Side-chain edits in a minibinder against an archaeal arsenate reductase

The binder covers a surface formed largely by the C-terminal stretch of the target and a segment from the middle of its chain, where nonpolar side chains and glycines lie among polar and charged residues. The target is arsenate reductase from a Euryarchaeota archaeon, and the binder is an 84-residue protein that meets it through its second and third helices and the loop between them. Every structure and outcome described here is computed, and none is measured.

Target sequence: MIIYHFNRCSKSRNALNVLLNNNIEHTVVDYQKNPLDMDVIADLINRSNHKAIDFVRMSKETTIDRDASNDTIIDYLSNHPKFLQRPILDDGVHVIIARPLELLGGMPKLSHLFATE

Starting binder sequence: SREAELLAEFKAAFAAFLKNKGDAELVEIYYPKLHLILVEFVRERRRLGFTDEGGDPESDRLNKEMIKAWRRFLKERLAAAAAQ

In silico complex, binder last:
Amino acid sequence: MIIYHFNRCSKSRNALNVLLNNNIEHTVVDYQKNPLDMDVIADLINRSNHKAIDFVRMSKETTIDRDASNDTIIDYLSNHPKFLQRPILDDGVHVIIARPLELLGGMPKLSHLFATE
Amino acid sequence: SREAELLAEFKAAFAAFLKNKGDAELVEIYYPKLHLILVEFVRERRRLGFTDEGGDPESDRLNKEMIKAWRRFLKERLAAAAAQ
Repeated sequence: MIIYHFNRCSKSRNALNVLLNNNIEHTVVDYQKNPLDMDVIADLINRSNHKAIDFVRMSKETTIDRDASNDTIIDYLSNHPKFLQRPILDDGVHVIIARPLELLGGMPKLSHLFATE
Repeated sequence: SREAELLAEFKAAFAAFLKNKGDAELVEIYYPKLHLILVEFVRERRRLGFTDEGGDPESDRLNKEMIKAWRRFLKERLAAAAAQ
């Protein structure tokens, strides 16, 4: 499993801790130090149930239109890694933005951890 | 509201799943449908600004209901898979 991670984000740490505490084999990608290229970003979007705009961490500093095309969003994120939404989990088939954490229940290896009341 | 509509949509799809949970092929058809409704619900909350920074009391109540419904769906799905 791959986790696209930013350690200063509590949501990103919470998702990483789910993997660590349950002995899930994973690779940590520091997407700010190792920016994702456009084909990687496009693949993540295409294998998710999220829209391309959901992969943008919106703030007062973002310069992208909420109605931007997928190609514009992908190009933007490849050039501005700090605006990539985190954490993103990828099990080779499923791609999930773990906000909220319970969305990880969509991963077969993790589903049992969220199948509680 | 759009959140309330998505919660109602989730509950309707979950009820349909419960009627068919003895059929493993139908169970796998409902999973992506319910997951997509949840993703759309999360997107709507973010559009309204009701994320980790706090939110509107009604939106926060609907979010708690949605997450509870999602967790229950996962429980029933795992139970249905084990019964195969």

Each variant is made from, and compared with, the parent sequence, meaning the best design up to that point. Residues belong to the binder unless identified as the target's.

The edit R71Y, in the third helix, is expected to reduce affinity greatly. R71 forms a salt bridge with target E102, hydrogen bonds to target T116 and the backbone of target F114, and rests against all three. With tyrosine, the binder has no reliably predicted placement. A rigid, neutral ring probably cannot replace a flexible cation that serves several polar partners at once. The parent sequence is retained.

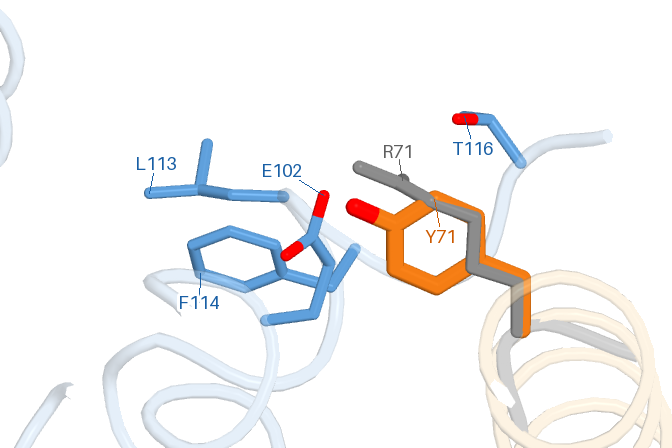
R71Y is shown with target E102, F114 and T116, with the old side chain in gray, the new one in orange and target residues in blue. In every panel, a dashed line is a polar contact in that particular model; some don't hold up in repeat predictions, and the text doesn't count them.

L38K, in the second helix, is expected to reduce affinity sharply. L38 lies against target L103 in a nonpolar pairing, whereas the lysine variant yields no dependable model of the complex. The likely cost is that of bringing a charge into a hydrophobic contact, and the edit is dropped.

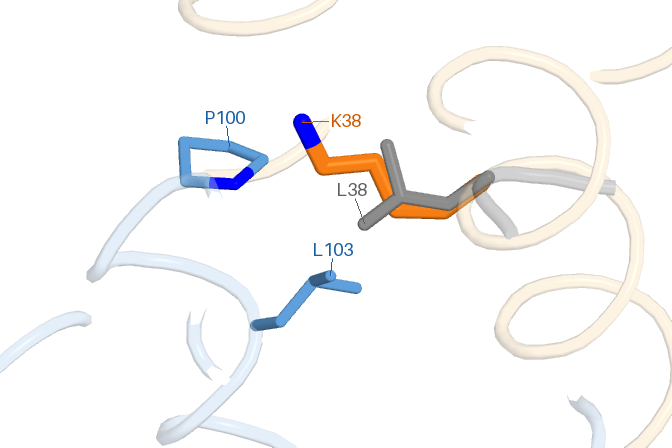
L38K is shown with target P100 and L103.

Together, V42M in the second helix and R71Y are expected to reduce affinity greatly. V42 only grazes target R99 and P100, while R71 holds the polar network described above, and the variant cannot be placed with confidence. Since R71Y alone produces a large loss, the effect of methionine is unknown, except that it offers no rescue. Neither edit is kept.

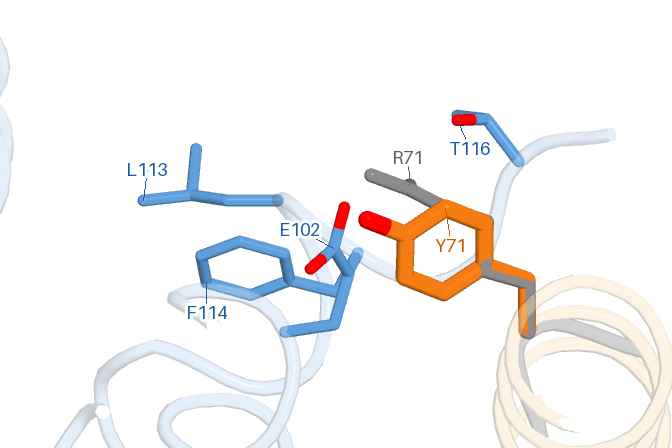
R71Y is shown with target E102, L113, F114 and T116.

With K75R, in the third helix, affinity is expected to stay about the same. Lysine and arginine both lean on target A115, so the exchange preserves the contact along with the positive charge. The parent sequence keeps K75.

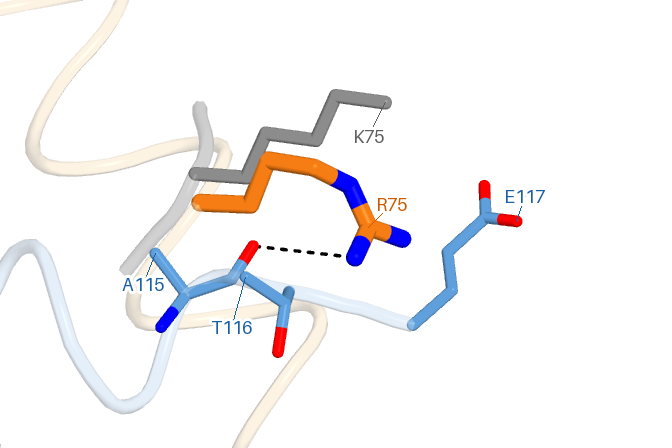
K75R appears beside target A115, T116 and E117.

V39I, in the second helix, is expected to enhance affinity. Valine contacts target H50, and isoleucine keeps that contact while also reaching target N49. The extra carbon plausibly fills a small gap without altering the branching close to the backbone. This variant becomes the parent sequence.

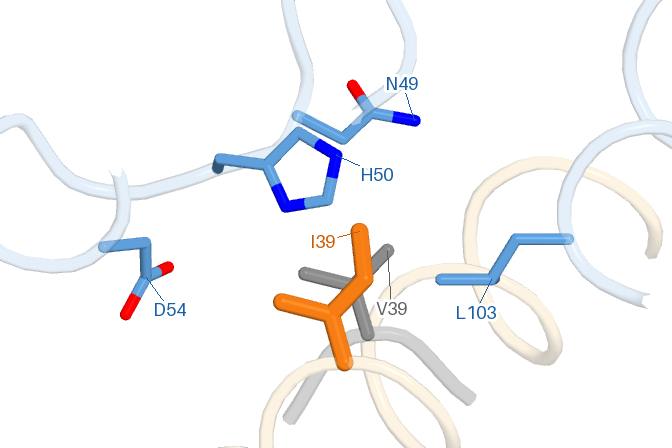
V39I is drawn with target N49, H50, D54 and L103.

The third-helix edit L74Q is expected to reduce affinity by a wide margin. L74 sits against target G105, F114 and A115, and with glutamine the bound arrangement becomes uncertain. None of these target residues has a polar side chain, so an amide here would probably give up water with little compensation. Leucine stays.

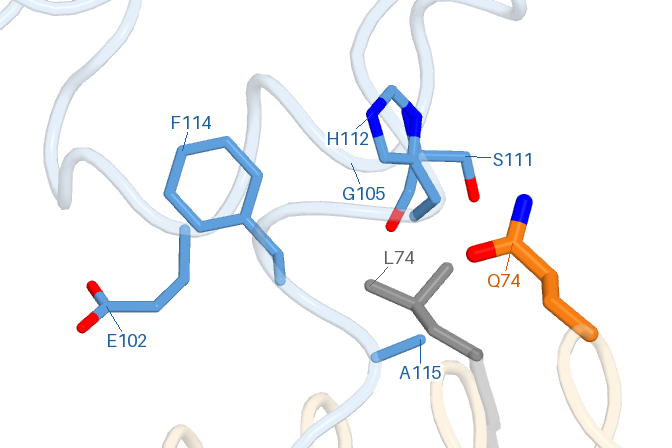
L74Q is shown among target residues including G105, F114 and A115.

K75L is expected to leave affinity essentially unchanged. Leucine touches target A115 just as lysine does. Taken with K75R, this suggests that the contact needs only a stretch of hydrocarbon and that the charge matters little. The edit is not carried forward.

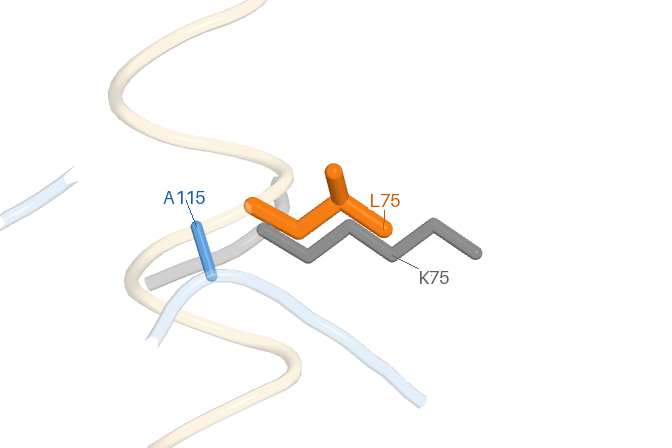
K75L appears beside target A115.

For R72Y, in the third helix, no appreciable change in affinity is expected. In the parent sequence R72 forms a salt bridge with target E117, whereas tyrosine makes no consistent contact. That glutamate ends the target chain, and an ion pair at a presumably mobile, hydrated terminus may be worth little. R72 remains.

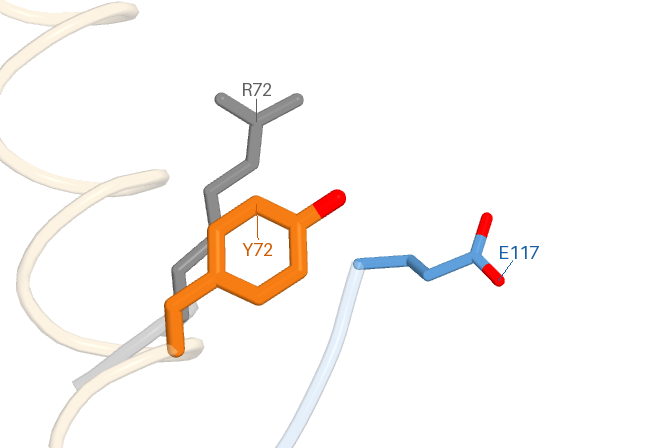
R72Y is drawn with target E117.

R71V is expected to reduce affinity. Valine still touches target E102, but it loses the salt bridge to that residue and the hydrogen bonds and packing with target F114 and T116. Nonpolar contact alone appears to be a poor substitute for the reach and charge of arginine, in agreement with R71Y. The parent sequence is unchanged.

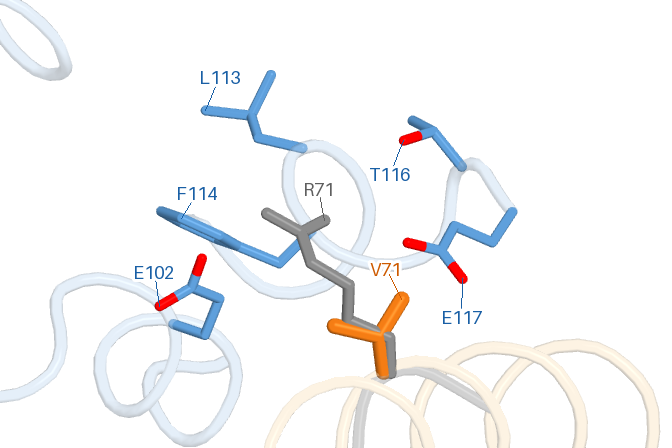
R71V is shown with target E102, F114 and T116.

The pair I39L and R71H is expected to reduce affinity severely. In the parent sequence I39 meets target N49 and H50, and R71 links target E102, F114 and T116, but the variant has no trustworthy bound model. Histidine is short and mostly neutral, which makes it a plausible cause given the other edits at position 71. The altered branching at position 39 may also contribute, and both edits are discarded.

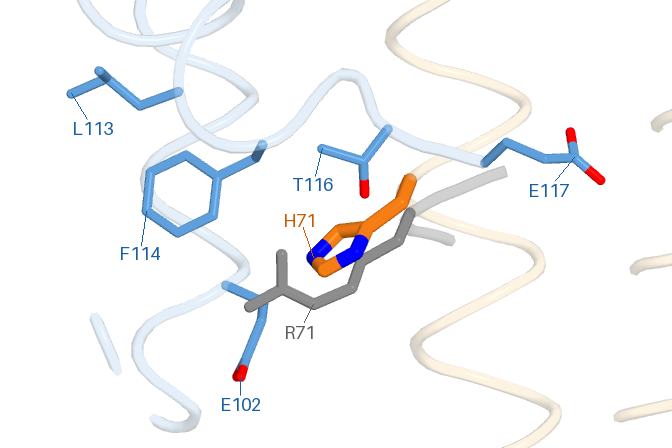
R71H is drawn with target E102, F114 and T116.

Combining H35F in the second helix with E53D in the loop is expected to enhance affinity. H35 hydrogen bonds to target N49 and lies against target N49 and I96. Phenylalanine gives up the hydrogen bond, keeps both packing contacts and extends to target L103. D53 brushes target K11, where E53 had no persistent partner, and W70 gains contact with target G105. Better coverage of the nonpolar patch is a reasonable explanation, although neither edit is tested alone. Both enter the parent sequence.

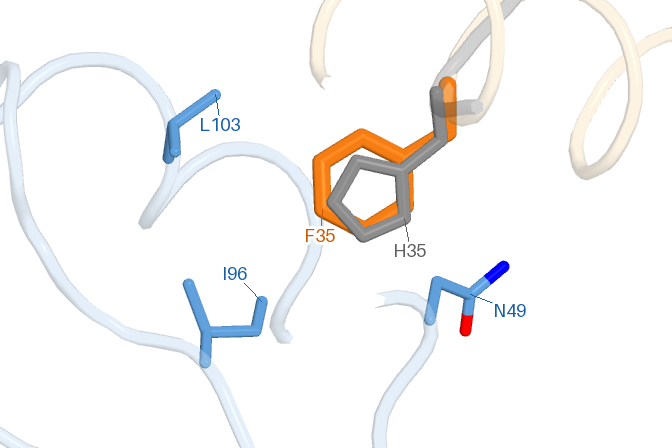
H35F is shown with target N49, I96 and L103.

F35L with L74Y is expected to reduce affinity greatly. L35 retains target N49 but no longer reaches target I96 or L103. Y74 keeps the partners of leucine, adds target G106 and S111, and hydrogen bonds to the backbone of target G105 and G106. Elsewhere, L36 parts from target N49, W70 parts from target G105, and R71 loses its hydrogen bond to target F114. The smaller residue may uncover the nonpolar patch, or the larger one may displace its neighbors, so new hydrogen bonds at one site need not improve the whole interface. Neither edit is retained.

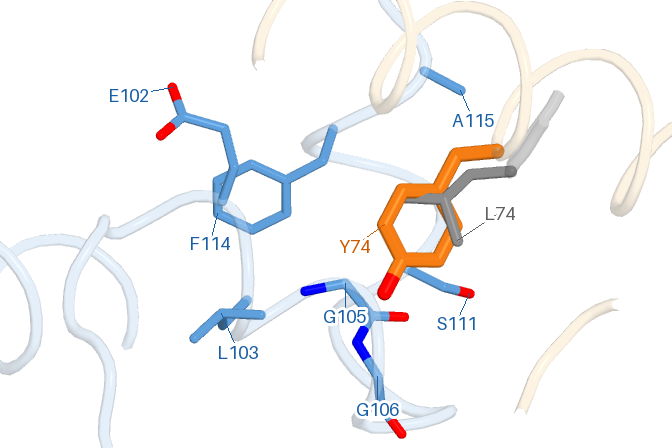
L74Y appears among target G105, G106, S111, F114 and A115.

R46Q, in the second helix, is expected to reduce affinity. Arginine hydrogen bonds to the backbone of target D54 and V56, while glutamine finds no lasting contact, probably because it is too short. Other contacts shift as well, with I67 gaining target P100, for example, while F35 loses target I96 and Y31 loses a hydrogen bond to the backbone of target G106. The parent sequence keeps R46.

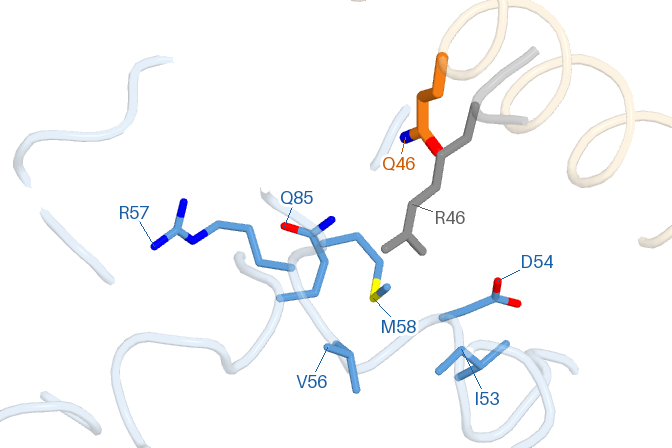
R46Q is shown with target I53, D54, V56 and M58.

The edit L38A is expected to reduce affinity. Alanine scarcely reaches target L103, against which leucine fits closely. W70 also loses target G105, although L78 gains target S111. Together with L38K, this suggests that position 38 needs both bulk and nonpolar character, and leucine is kept.

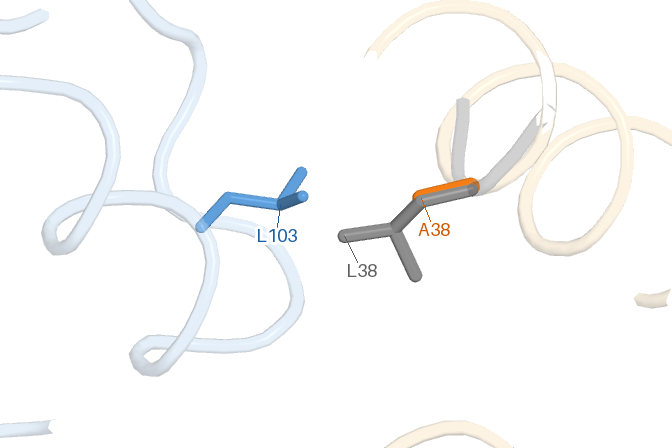
L38A appears beside target L103.

I67V and L78N, both in the third helix, are together expected to reduce affinity sharply. In the parent sequence I67 rests on target E102 and L78 on target H112, but the position of the variant on the target is unresolved. One edit shortens a nonpolar side chain and the other introduces a polar residue that is unfavorable in helices. Either could be responsible, and both are dropped.

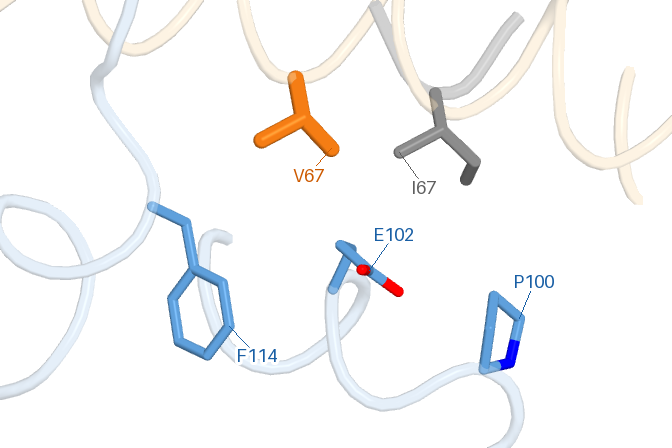
I67V is drawn with target P100, E102 and F114.

E40F, in the second helix, is expected to reduce affinity greatly. E40 makes only glancing contact with target K51, and no reliable complex is predicted with phenylalanine. The contacts do not explain so large an effect, though the loss of a negative charge near that lysine may play a part. E40 stays.

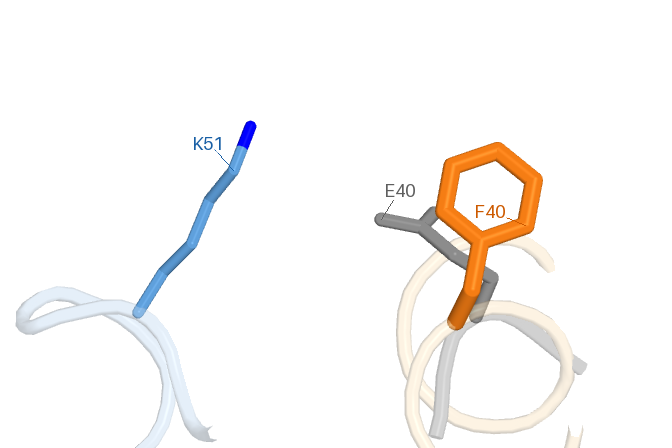
E40F is shown with target K51.

I39Y is expected to reduce affinity by a large amount. Isoleucine fits against target N49 and H50, whereas tyrosine leaves the binder without a well-defined placement. The space that accommodates the step from valine to isoleucine seems too small for an aromatic ring. The parent sequence retains I39.

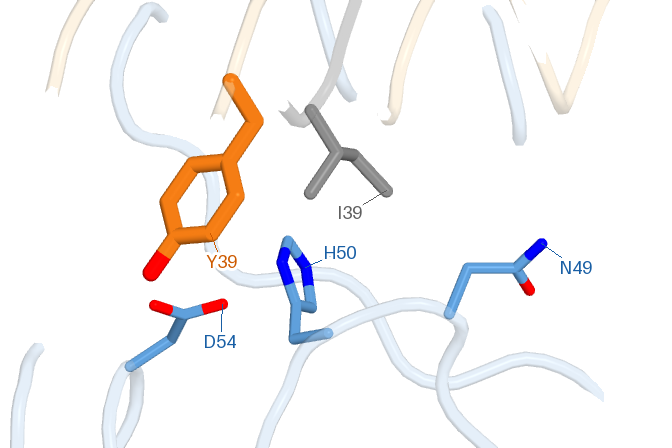
I39Y appears with target N49, H50 and D54.

R43A, in the second helix, is expected to enhance affinity. R43 forms a salt bridge with target D54, but it also lies against target K51, bringing two positive charges together. Alanine only skims target D54, and I39 gains contact with target L103. Relief of repulsion, perhaps with closer seating of the helix, appears to outweigh the lost salt bridge. The edit joins the parent sequence.

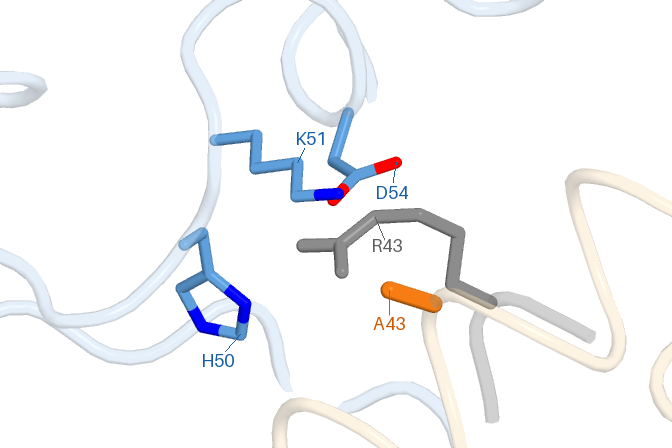
R43A is drawn with target H50, K51 and D54.

P32H, also in the second helix, is expected to enhance affinity. Proline has no regular contact with the target, and histidine touches target N49 only lightly. Elsewhere, Y31 gains target G105, R46 gains a hydrogen bond to the backbone of target D54, and the packing of R71 shifts from target F114 to target E102. The benefit may be indirect, since replacing proline restores a backbone amide hydrogen and could let the helix settle differently. This edit is carried forward.

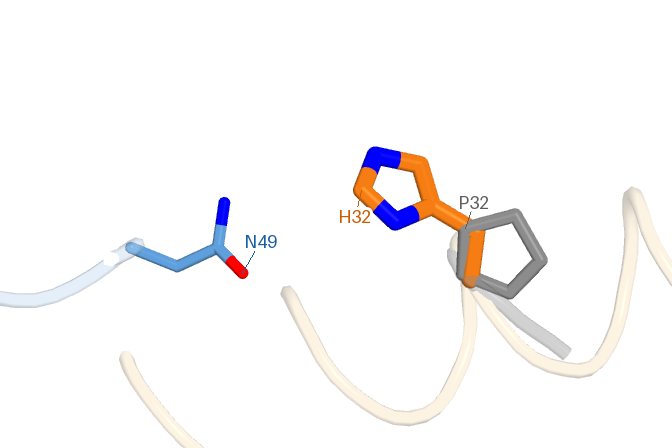
P32H is shown beside target N49.

The best design overall carries P32H, H35F, V39I, R43A and E53D. Together these edits are expected to enhance affinity greatly over the starting sequence, and the interface is predicted with confidence.

Final binder sequence: SREAELLAEFKAAFAAFLKNKGDAELVEIYYHKLFLILIEFVAERRRLGFTDDGGDPESDRLNKEMIKAWRRFLKERLAAAAAQ

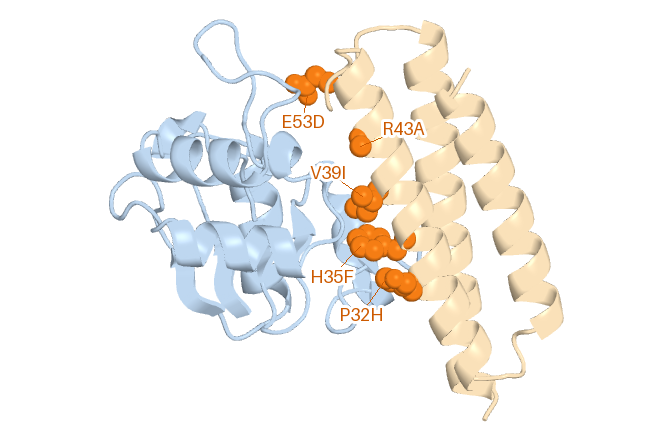
The final complex is shown with the target in pale blue, the binder in pale orange and the side chains that differ from the start as orange spheres.

Against this target, the predictions favor a closely fitted nonpolar face on the second helix, where F35, L38, I39 and V42 gather around target L103. Leucine suits position 38 and isoleucine position 39, while the support for phenylalanine at 35 comes only from paired edits. On the third helix they favor leucine at 74, against target G105, F114 and A115. The aromatic residues Y31 and W70 cover target G105 and G106 in the final model, although neither is varied.

Around this core, the predictions favor arginine at 46, reaching target D54 and V56, and at 71, joining target E102, F114 and T116. The acidic loop residues D52 and D53 pair with target R99 and K11, respectively, though their separate contributions are untested. Alanine is preferred to arginine at 43, and histidine to proline at 32, while positions 72 and 75 tolerate the replacements tried. The predictions argue against a positive charge beside target K51, a charged or very small residue at 38, a polar one at 74, aromatic rings at 39 or 40, and the loss of arginine at 46 or 71.